# Antibody substitutions against a Simiduia dehydrogenase

The target, a dehydrogenase from Simiduia: MSQPTTYLQHHIALINELISVAEKLLAMNTLREPQQEALYEQLQQLAKADADEDFYVLGQSILVKIVAAWPQLTPNISRDLFWFFGGDCLQYMPDEEIANYQALDEARHVADSADQPFDIATEKAKIFGLH

The starting antibody Fv (each chain numbered sequentially, with H: marking heavy, L: light and no prefix the target): VH: EVQLVESGGGLVQPGGSLRLSCAASGFSSSLYNVSWVRQAPGKGLEWVSVIYLKEPNLYADSVKGRFTISRHNSKNTLYLQMNSLRAEDTAVYYCARLYLNQEVWGQGTTVTVSS VL: DIVMTQSPSFLSASVGDRVTITCRASQGIYSIFAWYQQKPGKAPKLLIYADTTLQSGVPSRFSGSGSGTEFTLTISSLQPEDFATYYCQQSHGRTPHTFGQGTKLEIK

The two are predicted to dock like this:
């Protein structure tokens, strides 16, 4: 049985999933777009970075620029990542979605304060009404 | 329709205080980053402050320690509390929802700091 | 603070001209960079965000380019309504956001 995924590890895994899709898109593309290749390299750097101040700034910038310049990759960005990085990424989230993620964060804080485990997938299904 | 409307500007003496309001409509201001930007007469734009959803608020160095940005969620209104006002704080003050697909600016409110 | 220096500060041009405004940052910008237009007595209007993305409703004659410390706004064919003051702006991480000093574009 694997160890529970931390909040940071959950989002790094989502970045790696996005990198995998980006890699496939670049391999299949007969016309190379330099900005898309640069964004792919920046995503790879992001997945390896420490979660310091620059990490969140980089993540925000990369995601905003993918939405702006890489439409084929954009649908593969997890909504979790837009919330996780925050900042200008929140411009892509409707008010209802933001409210759901705020509720999820509150549940995570309550669980942490009580030294209780927090299962992101289970709590998302409960709070977002996913069945 | 998304709108921002500033109010509370006026004439105040140096060292005085003033509170600006930014009333939001058409969206919940508690869910967005909102900025104050000012423009002195005949001068360029100067960013003043931003209130964030998930991060500590930021202030321009020229106002840090004197100005406080805040919000009142039930009134859907943001505030800029300005203390220890100086002549160089004289400007039109705008509130704005920046960096969005539909960026929104208010009409501005004028603050004059003069003895 | 990150200082944003625009050049030129003043530009005189004719309808139909191609104009270029440059903004230099005192350090690299890896966050969001934007361009604004302001007409007298009006609030600023966003033209370009996320470095190169054209805001909805902005004519395609406007374009942005650049990265790092050098960013450029280009107007490919000036129209009468384009005579205004233009500002660059950055929001790099947790540093204070800053505007450039502005470029006034006037009719020749």
């Amino acid at each position: 049985m694997s160890q529970p995924t931390t909040y940071l590890q959950h989002h790094i895994a989502l970045i790696n999933e996005l990198i995998s899709v980006a890699e496939k898109l670049l391999a299949m593309n007969t016309l190379r777009e330099p900005q898309q290749e640069a964004l792919y390299e920046q995503l790879q750097q992001l997945a390896k970075a420490d979660a310091d101040e620059d990490f969140y700034v980089l993540g925000q910038s990369i995601l905003v620029k993918i939405v702006a310049a890489w439409p084929q990759l954009t649908p593969n960005i997890s909504r979790d990542l837009f919330w996780f990085f925050g900042g200008d990424c929140l411009q892509y989230m409707p008010d209802e979605e933001i409210a759901n993620y705020q509720a999820l964060d509150e549940a995570r804080h309550v669980a942490d304060s009580a030294d209780q485990p927090f299962d992101i997938a289970t709590e998302k299904a409960k709070i977002f009404g996913l069945h | 329709e998304v709108q921002l409307v500033e109010s509370g500007g006026g004439l105040v003496q140096p060292g005085g205080s003033l509170r600006l309001s930014c009333a939001a409509s058409g969206f919940s201001s508690s869910l967005y980053n909102v900025s104050w930007v000012r423009q002195a007469p005949g001068k360029g734009l100067e960013w003043v402050s931003v209130i964030y959803l998930k991060e500590p608020n930021l202030y321009a160095d020229s106002v840090k320690g004197r100005f406080t940005i805040s919000r009142h969620n039930s009134k859907n209104t943001l505030y800029l509390q300005m203390n220890s006002l100086r002549a160089e704080d004289t400007a039109v003050y705008y509130c704005a929802r920046l960096y969005l697909n539909q960026e929104v600016w208010g009409q501005g409110t004028t603050v004059t700091v003069s003895s | 603070d990150i200082v944003m220096t625009q050049s030129p500060s003043f530009l005189s041009a004719s309808v139909g001209d191609r104009v270029t405004i440059t903004c230099r940052a005192s350090q690299g910008i890896y966050s969001i960079f934007a361009w604004y237009q302001q007409k007298p007595g009006k609030a600023p209007k966003l033209l370009i965000y996320a470095d190169t993305t054209l805001q909805s409703g902005v004519p395609s004659r406007f374009s942005g380019s650049g990265s790092g410390t050098e960013f450029t706004l280009t107007i490919s064919s000036l129209q009468p309504e384009d005579f205004a003051t233009y500002y660059c702006q950055q929001s790099h991480g947790r540093t204070p956001h800053t505007f450039g000093q502005g470029t006034k574009l006037e009719i020749k």

All structures and binding effects below came from calculation, not experiment.

## Trial 1

H:Tyr32Phe with L:Ser31Gly raised predicted affinity, and both entered the working design. Losing its hydroxyl cost H:Tyr32 a hydrogen bond to Asp95, leaving a ring that grazed Gln91. L:Gly31, like the serine, only brushed Ser61 and Lys65. These contacts did not explain the gain.

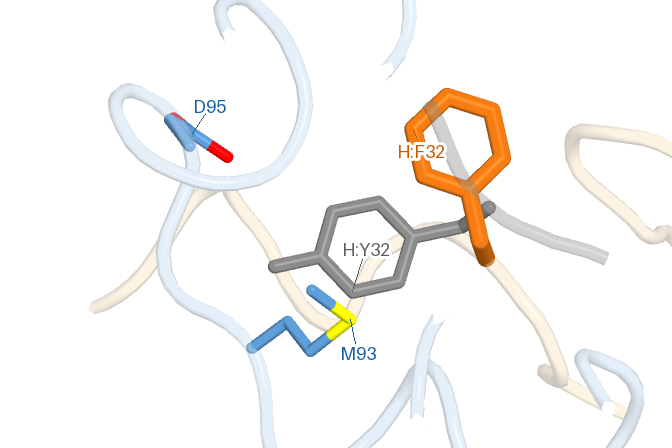
H:Tyr32Phe beside Met93 and Asp95, with the old side chain gray, the new one orange and target residues blue. Dashes in these pictures mark polar contacts in a single prediction; the text counts only contacts that most of the models share.

## Trial 2

The calculation favored H:Ser28Thr, which was kept. Serine had hydrogen-bonded to Asp95, whereas threonine made no lasting target contact. Its branched side chain may have helped indirectly, by shaping CDR-H1.

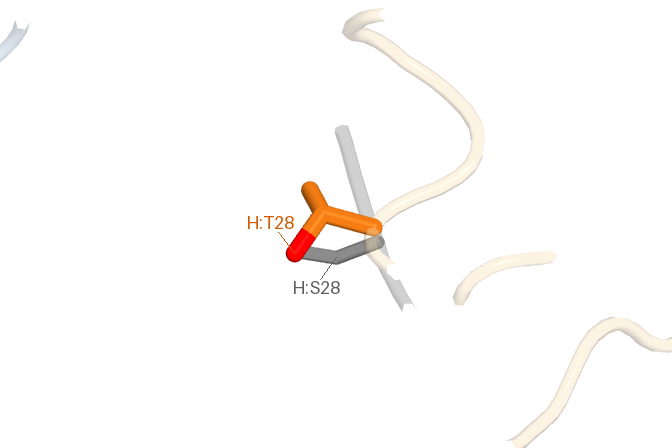
H:Ser28Thr, with the old binder overlaid on the new pose and no target residue near enough to draw.

## Trial 3

Predicted affinity fell with L:Tyr30Thr and L:Gly31Asn, so neither was retained. The CDR-L1 tyrosine had rested against Gln42 and Leu58 and bonded through its backbone to Lys65; threonine merely grazed Lys65. Asparagine kept glycine's backbone bond to Lys65 and leaned on Ser61. The binder also moved, separating H:Asn33 from Gln60.

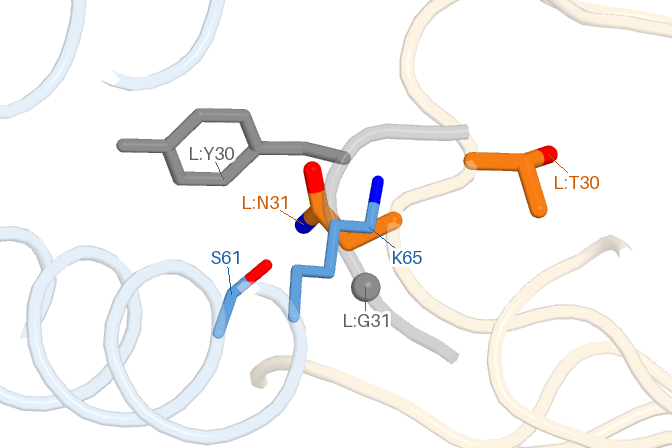
L:Tyr30Thr and L:Gly31Asn near Ser61 and Lys65, overlaid on the new pose.

## Trial 4

L:Ile32Gln was strongly disfavored by the calculation and discarded. Isoleucine had nestled against Ser61, Val64 and Lys65, while the variant could not be placed reliably. A flexible polar amide was probably a poor match for the helix surface around Val64.

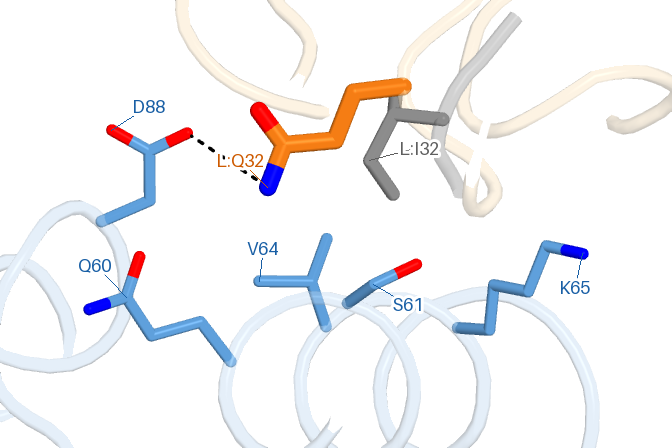
L:Ile32Gln among Gln60, Ser61, Val64, Lys65 and Asp88.

## Trial 5

H:Tyr52Val lowered predicted affinity sharply and was dropped. The CDR-H2 ring had lain against Val57, but the replacement found no steady partner. Although hydrophobic, valine was presumably too short to reach.

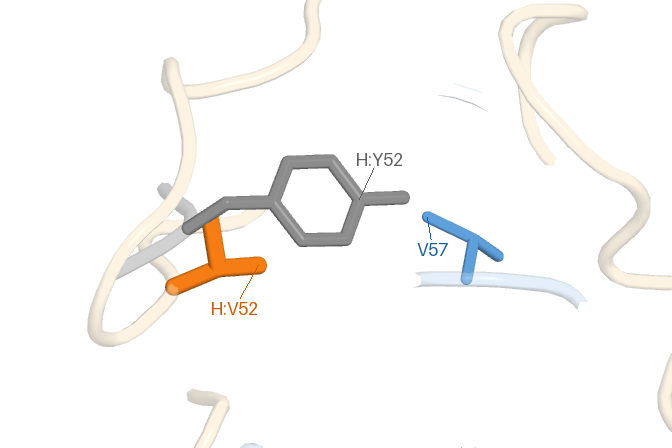
H:Tyr52Val beside Val57.

## Trial 6

Together, H:Leu31Trp, H:Tyr52Ala, H:Leu100Met and L:Thr52Arg caused a large fall in predicted affinity, and none was kept. Tryptophan met Ile98 instead of Leu90, methionine retained Gln91 but lost Asp88, and arginine only skimmed Gln35, as threonine had. Alanine gave up Val57, echoing trial 5, although its share of the loss could not be separated.

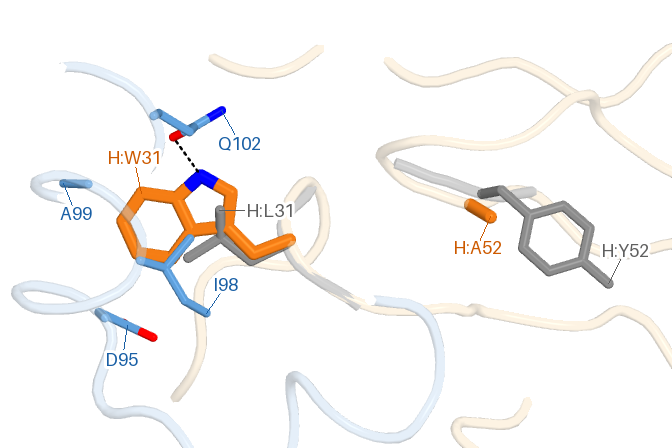
H:Leu31Trp and H:Tyr52Ala with Asp95, Ile98, Ala99 and Gln102, overlaid on the new pose.

## Trial 7

H:Phe32Tyr, H:Leu100Ile, L:Gly31Ser and L:Arg94Tyr were heavily disfavored by the calculation and set aside. In a shifted pose, H:Tyr32 regained its Asp95 bond, and H:Ile100 contacted Val64, Asp88 and Gln91. L:Arg94 had lain against Glu53 and Asp54, whereas tyrosine met Tyr56. Removing a positive charge beside those acids may have hurt, as may undoing trial 1.

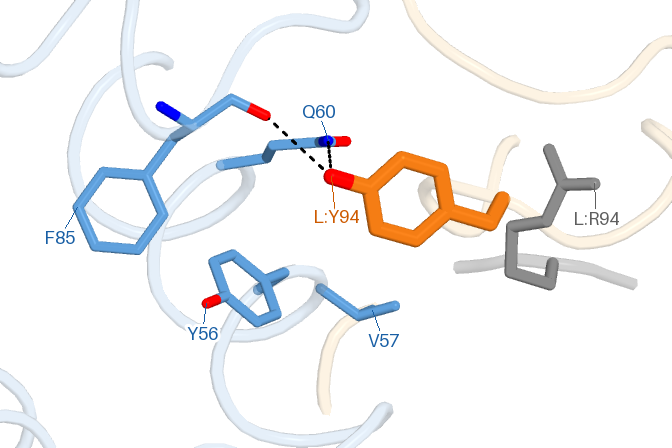
L:Arg94Tyr with Tyr56, Val57, Gln60 and Phe85, overlaid on the new pose.

## Trial 8

With H:Phe32Tyr, H:Tyr52Lys, H:Pro56Val and H:Leu98Val, predicted affinity fell steeply, and the working design stood. H:Tyr32 kept Gln91 but lost Leu90, lysine did not replace the ring against Val57, and the valines lost faint contacts with Glu53 and Asp88. The binder shifted and shed hydrogen bonds to Gln60 and Phe84, suggesting a generally looser heavy-chain fit.

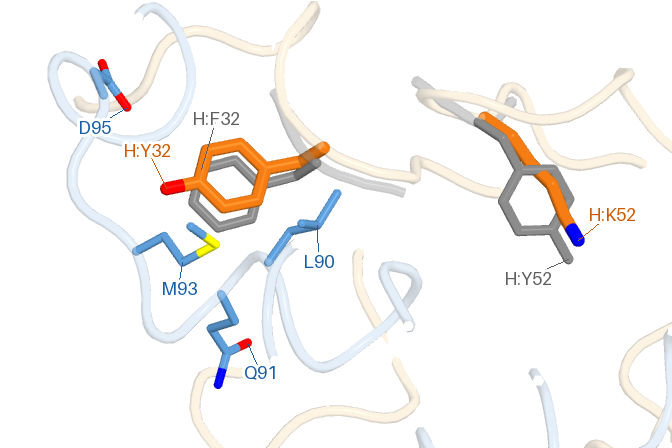
H:Phe32Tyr and H:Tyr52Lys with Leu90, Gln91, Met93 and Asp95, overlaid on the new pose.

## Trial 9

The combination of H:Leu31Tyr, H:Glu55Lys, L:Tyr30Phe and L:Thr53Leu was strongly disfavored by the calculation and dropped. The original residues had touched a broad surface, including Leu90, Tyr56, Leu58 and Ala68, respectively. No dependable placement emerged, so the effects of added bulk and reversed charge remained unclear.

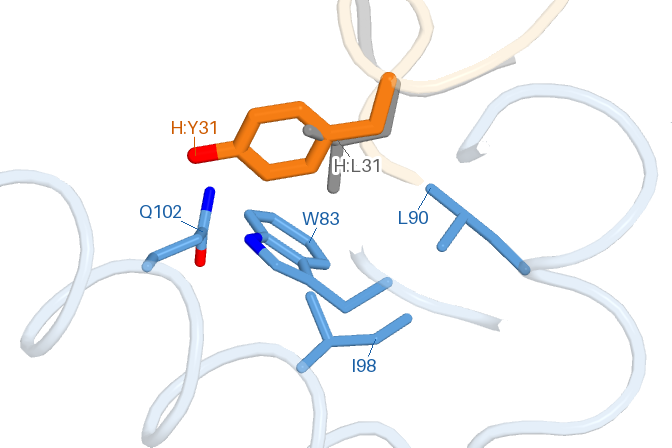
H:Leu31Tyr laid onto the earlier pose, near Trp83, Leu90, Ile98 and Gln102.

## Trial 10

H:Phe32Met, H:Glu55Arg, H:Gln102Glu and L:Ile32Tyr sent predicted affinity far down and were discarded. Again the binding geometry was uncertain. Tyrosine may have crowded the surface where L:Ile32 met Val64, but the charge changes or the loss of the ring against Leu90 and Gln91 could also have mattered.

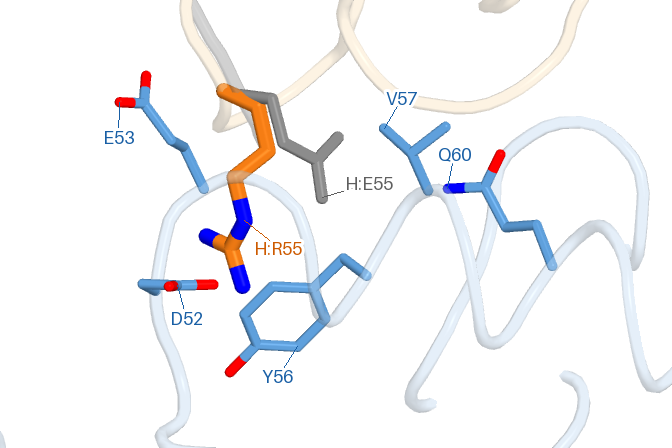
H:Glu55Arg laid onto the earlier pose, near Asp52, Glu53, Tyr56, Val57 and Gln60.

## Trial 11

L:Gly31Ser, a lone reversion, greatly lowered predicted affinity, so glycine stayed. This position's backbone bond to Lys65 survived, but that of L:Tyr30 switched from Lys65 to Ser61. H:Tyr52 also lost Val57, and H:Glu55 lost Tyr56. Glycine's small size or backbone freedom apparently helped seat both chains, and may have contributed in trial 1.

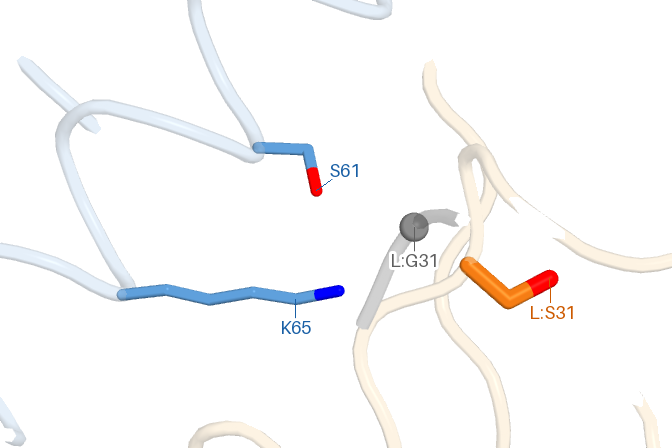
L:Gly31Ser beside Ser61 and Lys65.

## Trial 12

H:Lys54Ser with L:Thr53Ala was disfavored by the calculation and not retained. Lysine had lain along Tyr56 and hydrogen-bonded to the Phe84 backbone; serine did neither. Alanine scarcely reached Ala68, where threonine had rested. Either shortening could have accounted for the loss.

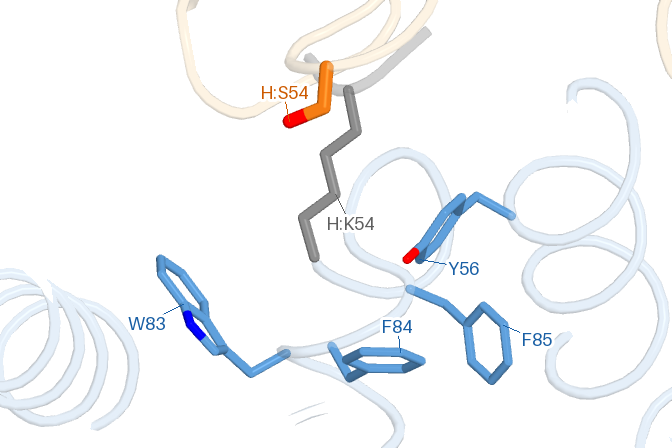
H:Lys54Ser with Tyr56, Trp83, Phe84 and Phe85.

## Trial 13

With H:Ser29Asp, H:Glu55Gln, H:Leu100Gln and L:His92Asn, predicted affinity rose sharply, and all four joined the working design. In a new pose, H:Gln55 bonded to the Gly87 backbone, whereas glutamate had lain against Tyr56 and Val57. An amide can donate a hydrogen bond to a backbone carbonyl, which a carboxylate cannot. H:Gln100 traded leucine's packing against Asp88 and Gln91 for a bond from its own backbone to Gln91, and L:Asn92 reached Val57, where histidine had lacked a partner.

H:Ser30 gained bonds to Asp95, and H:Asn33 exchanged Gln60 for the Gly87 backbone. This polar network apparently outweighed the lost packing of H:Leu31 and H:Tyr52, as well as the like charge that H:Asp29 brought near Asp95. No single substitution could be credited.

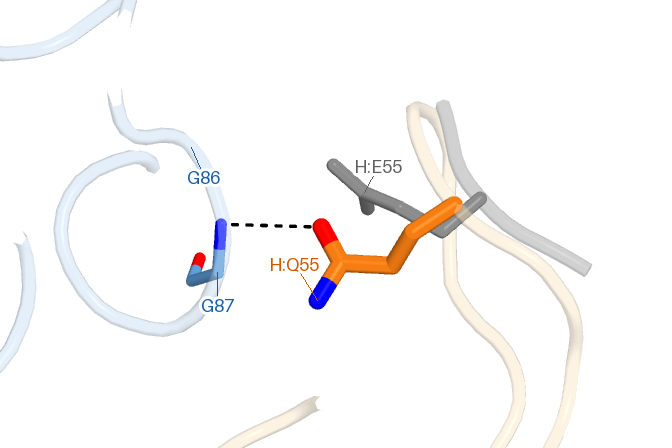
H:Glu55Gln beside Gly86 and Gly87, overlaid on the new pose.

## Trial 14

L:Tyr30Arg left predicted affinity essentially unchanged, and tyrosine remained. Arginine turned a packing contact with Asp54 into a salt bridge, touched Leu58 and kept the backbone bond to Ser61. However, L:Gly31 lost its bond to Lys65, perhaps cancelling the benefit.

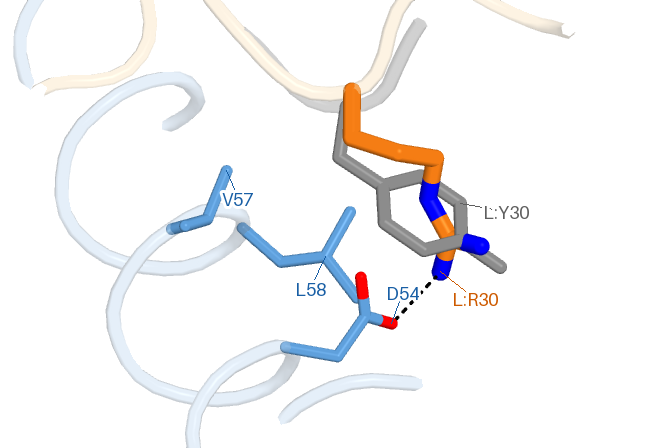
L:Tyr30Arg with Asp54, Val57 and Leu58.

## Trial 15

The CDR-L3 pair L:Ser91Gln and L:Arg94Val was heavily disfavored by the calculation and dropped. Glutamine, like serine, only brushed Asp88. Valine still touched Glu53 but lost arginine's salt bridge to it and its reach across Tyr56 and Val57. The pose shifted, breaking the H:Gln55 bond to Gly87. Losing arginine seemed the likelier cause, although it was not tested alone.

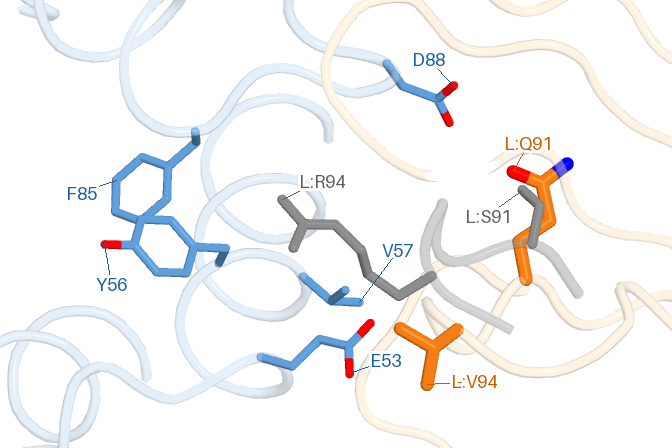
L:Arg94Val and L:Ser91Gln with Glu53, Tyr56, Val57, Phe85 and Asp88.

## Trial 16

H:Leu53Tyr produced a steep fall in predicted affinity, so leucine stayed. Leucine had fitted against the hydrophobic Leu90 and Ile98. Tyrosine kept Leu90, reached Trp83 and hydrogen-bonded to Gln102, but lost Ile98, while L:Tyr49 exchanged Val64 and Gln91 for Ala68. The larger ring may have won local contacts at the expense of the overall fit.

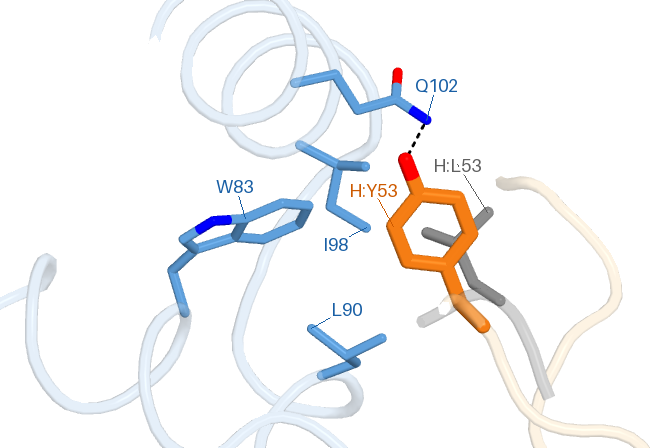
H:Leu53Tyr among Trp83, Leu90, Ile98 and Gln102.

## Trial 17

H:Ser30Gly, H:Lys54Arg, H:Tyr99Ser and L:Gly31Lys were strongly disfavored by the calculation and discarded. The original residues had engaged Asp95, the Trp83 and Phe84 backbone, Gln91 and Lys65, respectively. The variant had no trustworthy placement, plausibly because several anchors changed at once.

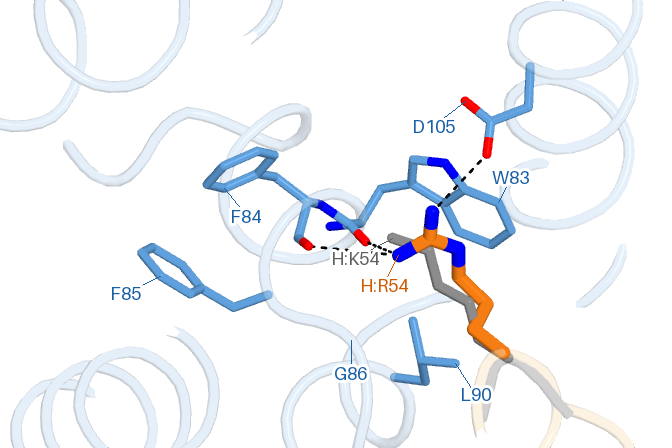
H:Lys54Arg with Trp83, Phe84, Phe85, Gly86, Leu90 and Asp105.

## What the target wanted

The best design came from trial 13, with predicted affinity far above the start and a confidently modelled interface. It carried H:Ser28Thr, H:Ser29Asp, H:Tyr32Phe, H:Glu55Gln, H:Leu100Gln, L:Ser31Gly and L:His92Asn.

Its sequence: VH: EVQLVESGGGLVQPGGSLRLSCAASGFTDSLFNVSWVRQAPGKGLEWVSVIYLKQPNLYADSVKGRFTISRHNSKNTLYLQMNSLRAEDTAVYYCARLYQNQEVWGQGTTVTVSS VL: DIVMTQSPSFLSASVGDRVTITCRASQGIYGIFAWYQQKPGKAPKLLIYADTTLQSGVPSRFSGSGSGTEFTLTISSLQPEDFATYYCQQSNGRTPHTFGQGTKLEIK

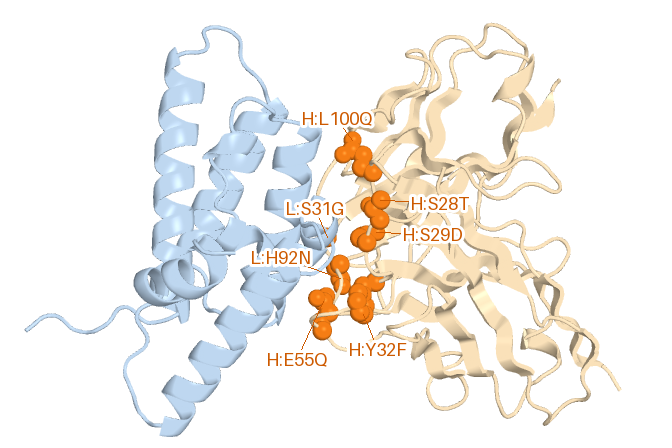
The final complex, with the target pale blue, the binder pale orange and side chains that differ from the start as orange spheres.

On the light chain, the predictions favored glycine at L:31 and a compact hydrophobe at L:32, against Ser61, Val64 and Lys65. Complementary charges flanked them, with L:Asp51 pairing with Lys65 and L:Arg94 with Glu53. Position L:30 accepted either tyrosine or arginine.

On the heavy chain, they favored threonine at H:28, leucine at H:53 against Leu90 and Ile98, and a long donor, H:Lys54, reaching the Trp83 and Phe84 backbone. Neutral polar residues at H:30, H:33, H:55 and H:100 together supplied hydrogen bonds to Gly87, Asp88, Gln91 and Asp95.

The clearest changes to avoid, each disfavored alone in the calculation, were serine at L:31, glutamine at L:32, tyrosine at H:53 and, at least in the earlier pose, valine at H:52. Combinations that removed L:Arg94 or put a positive charge at H:55 were also disfavored.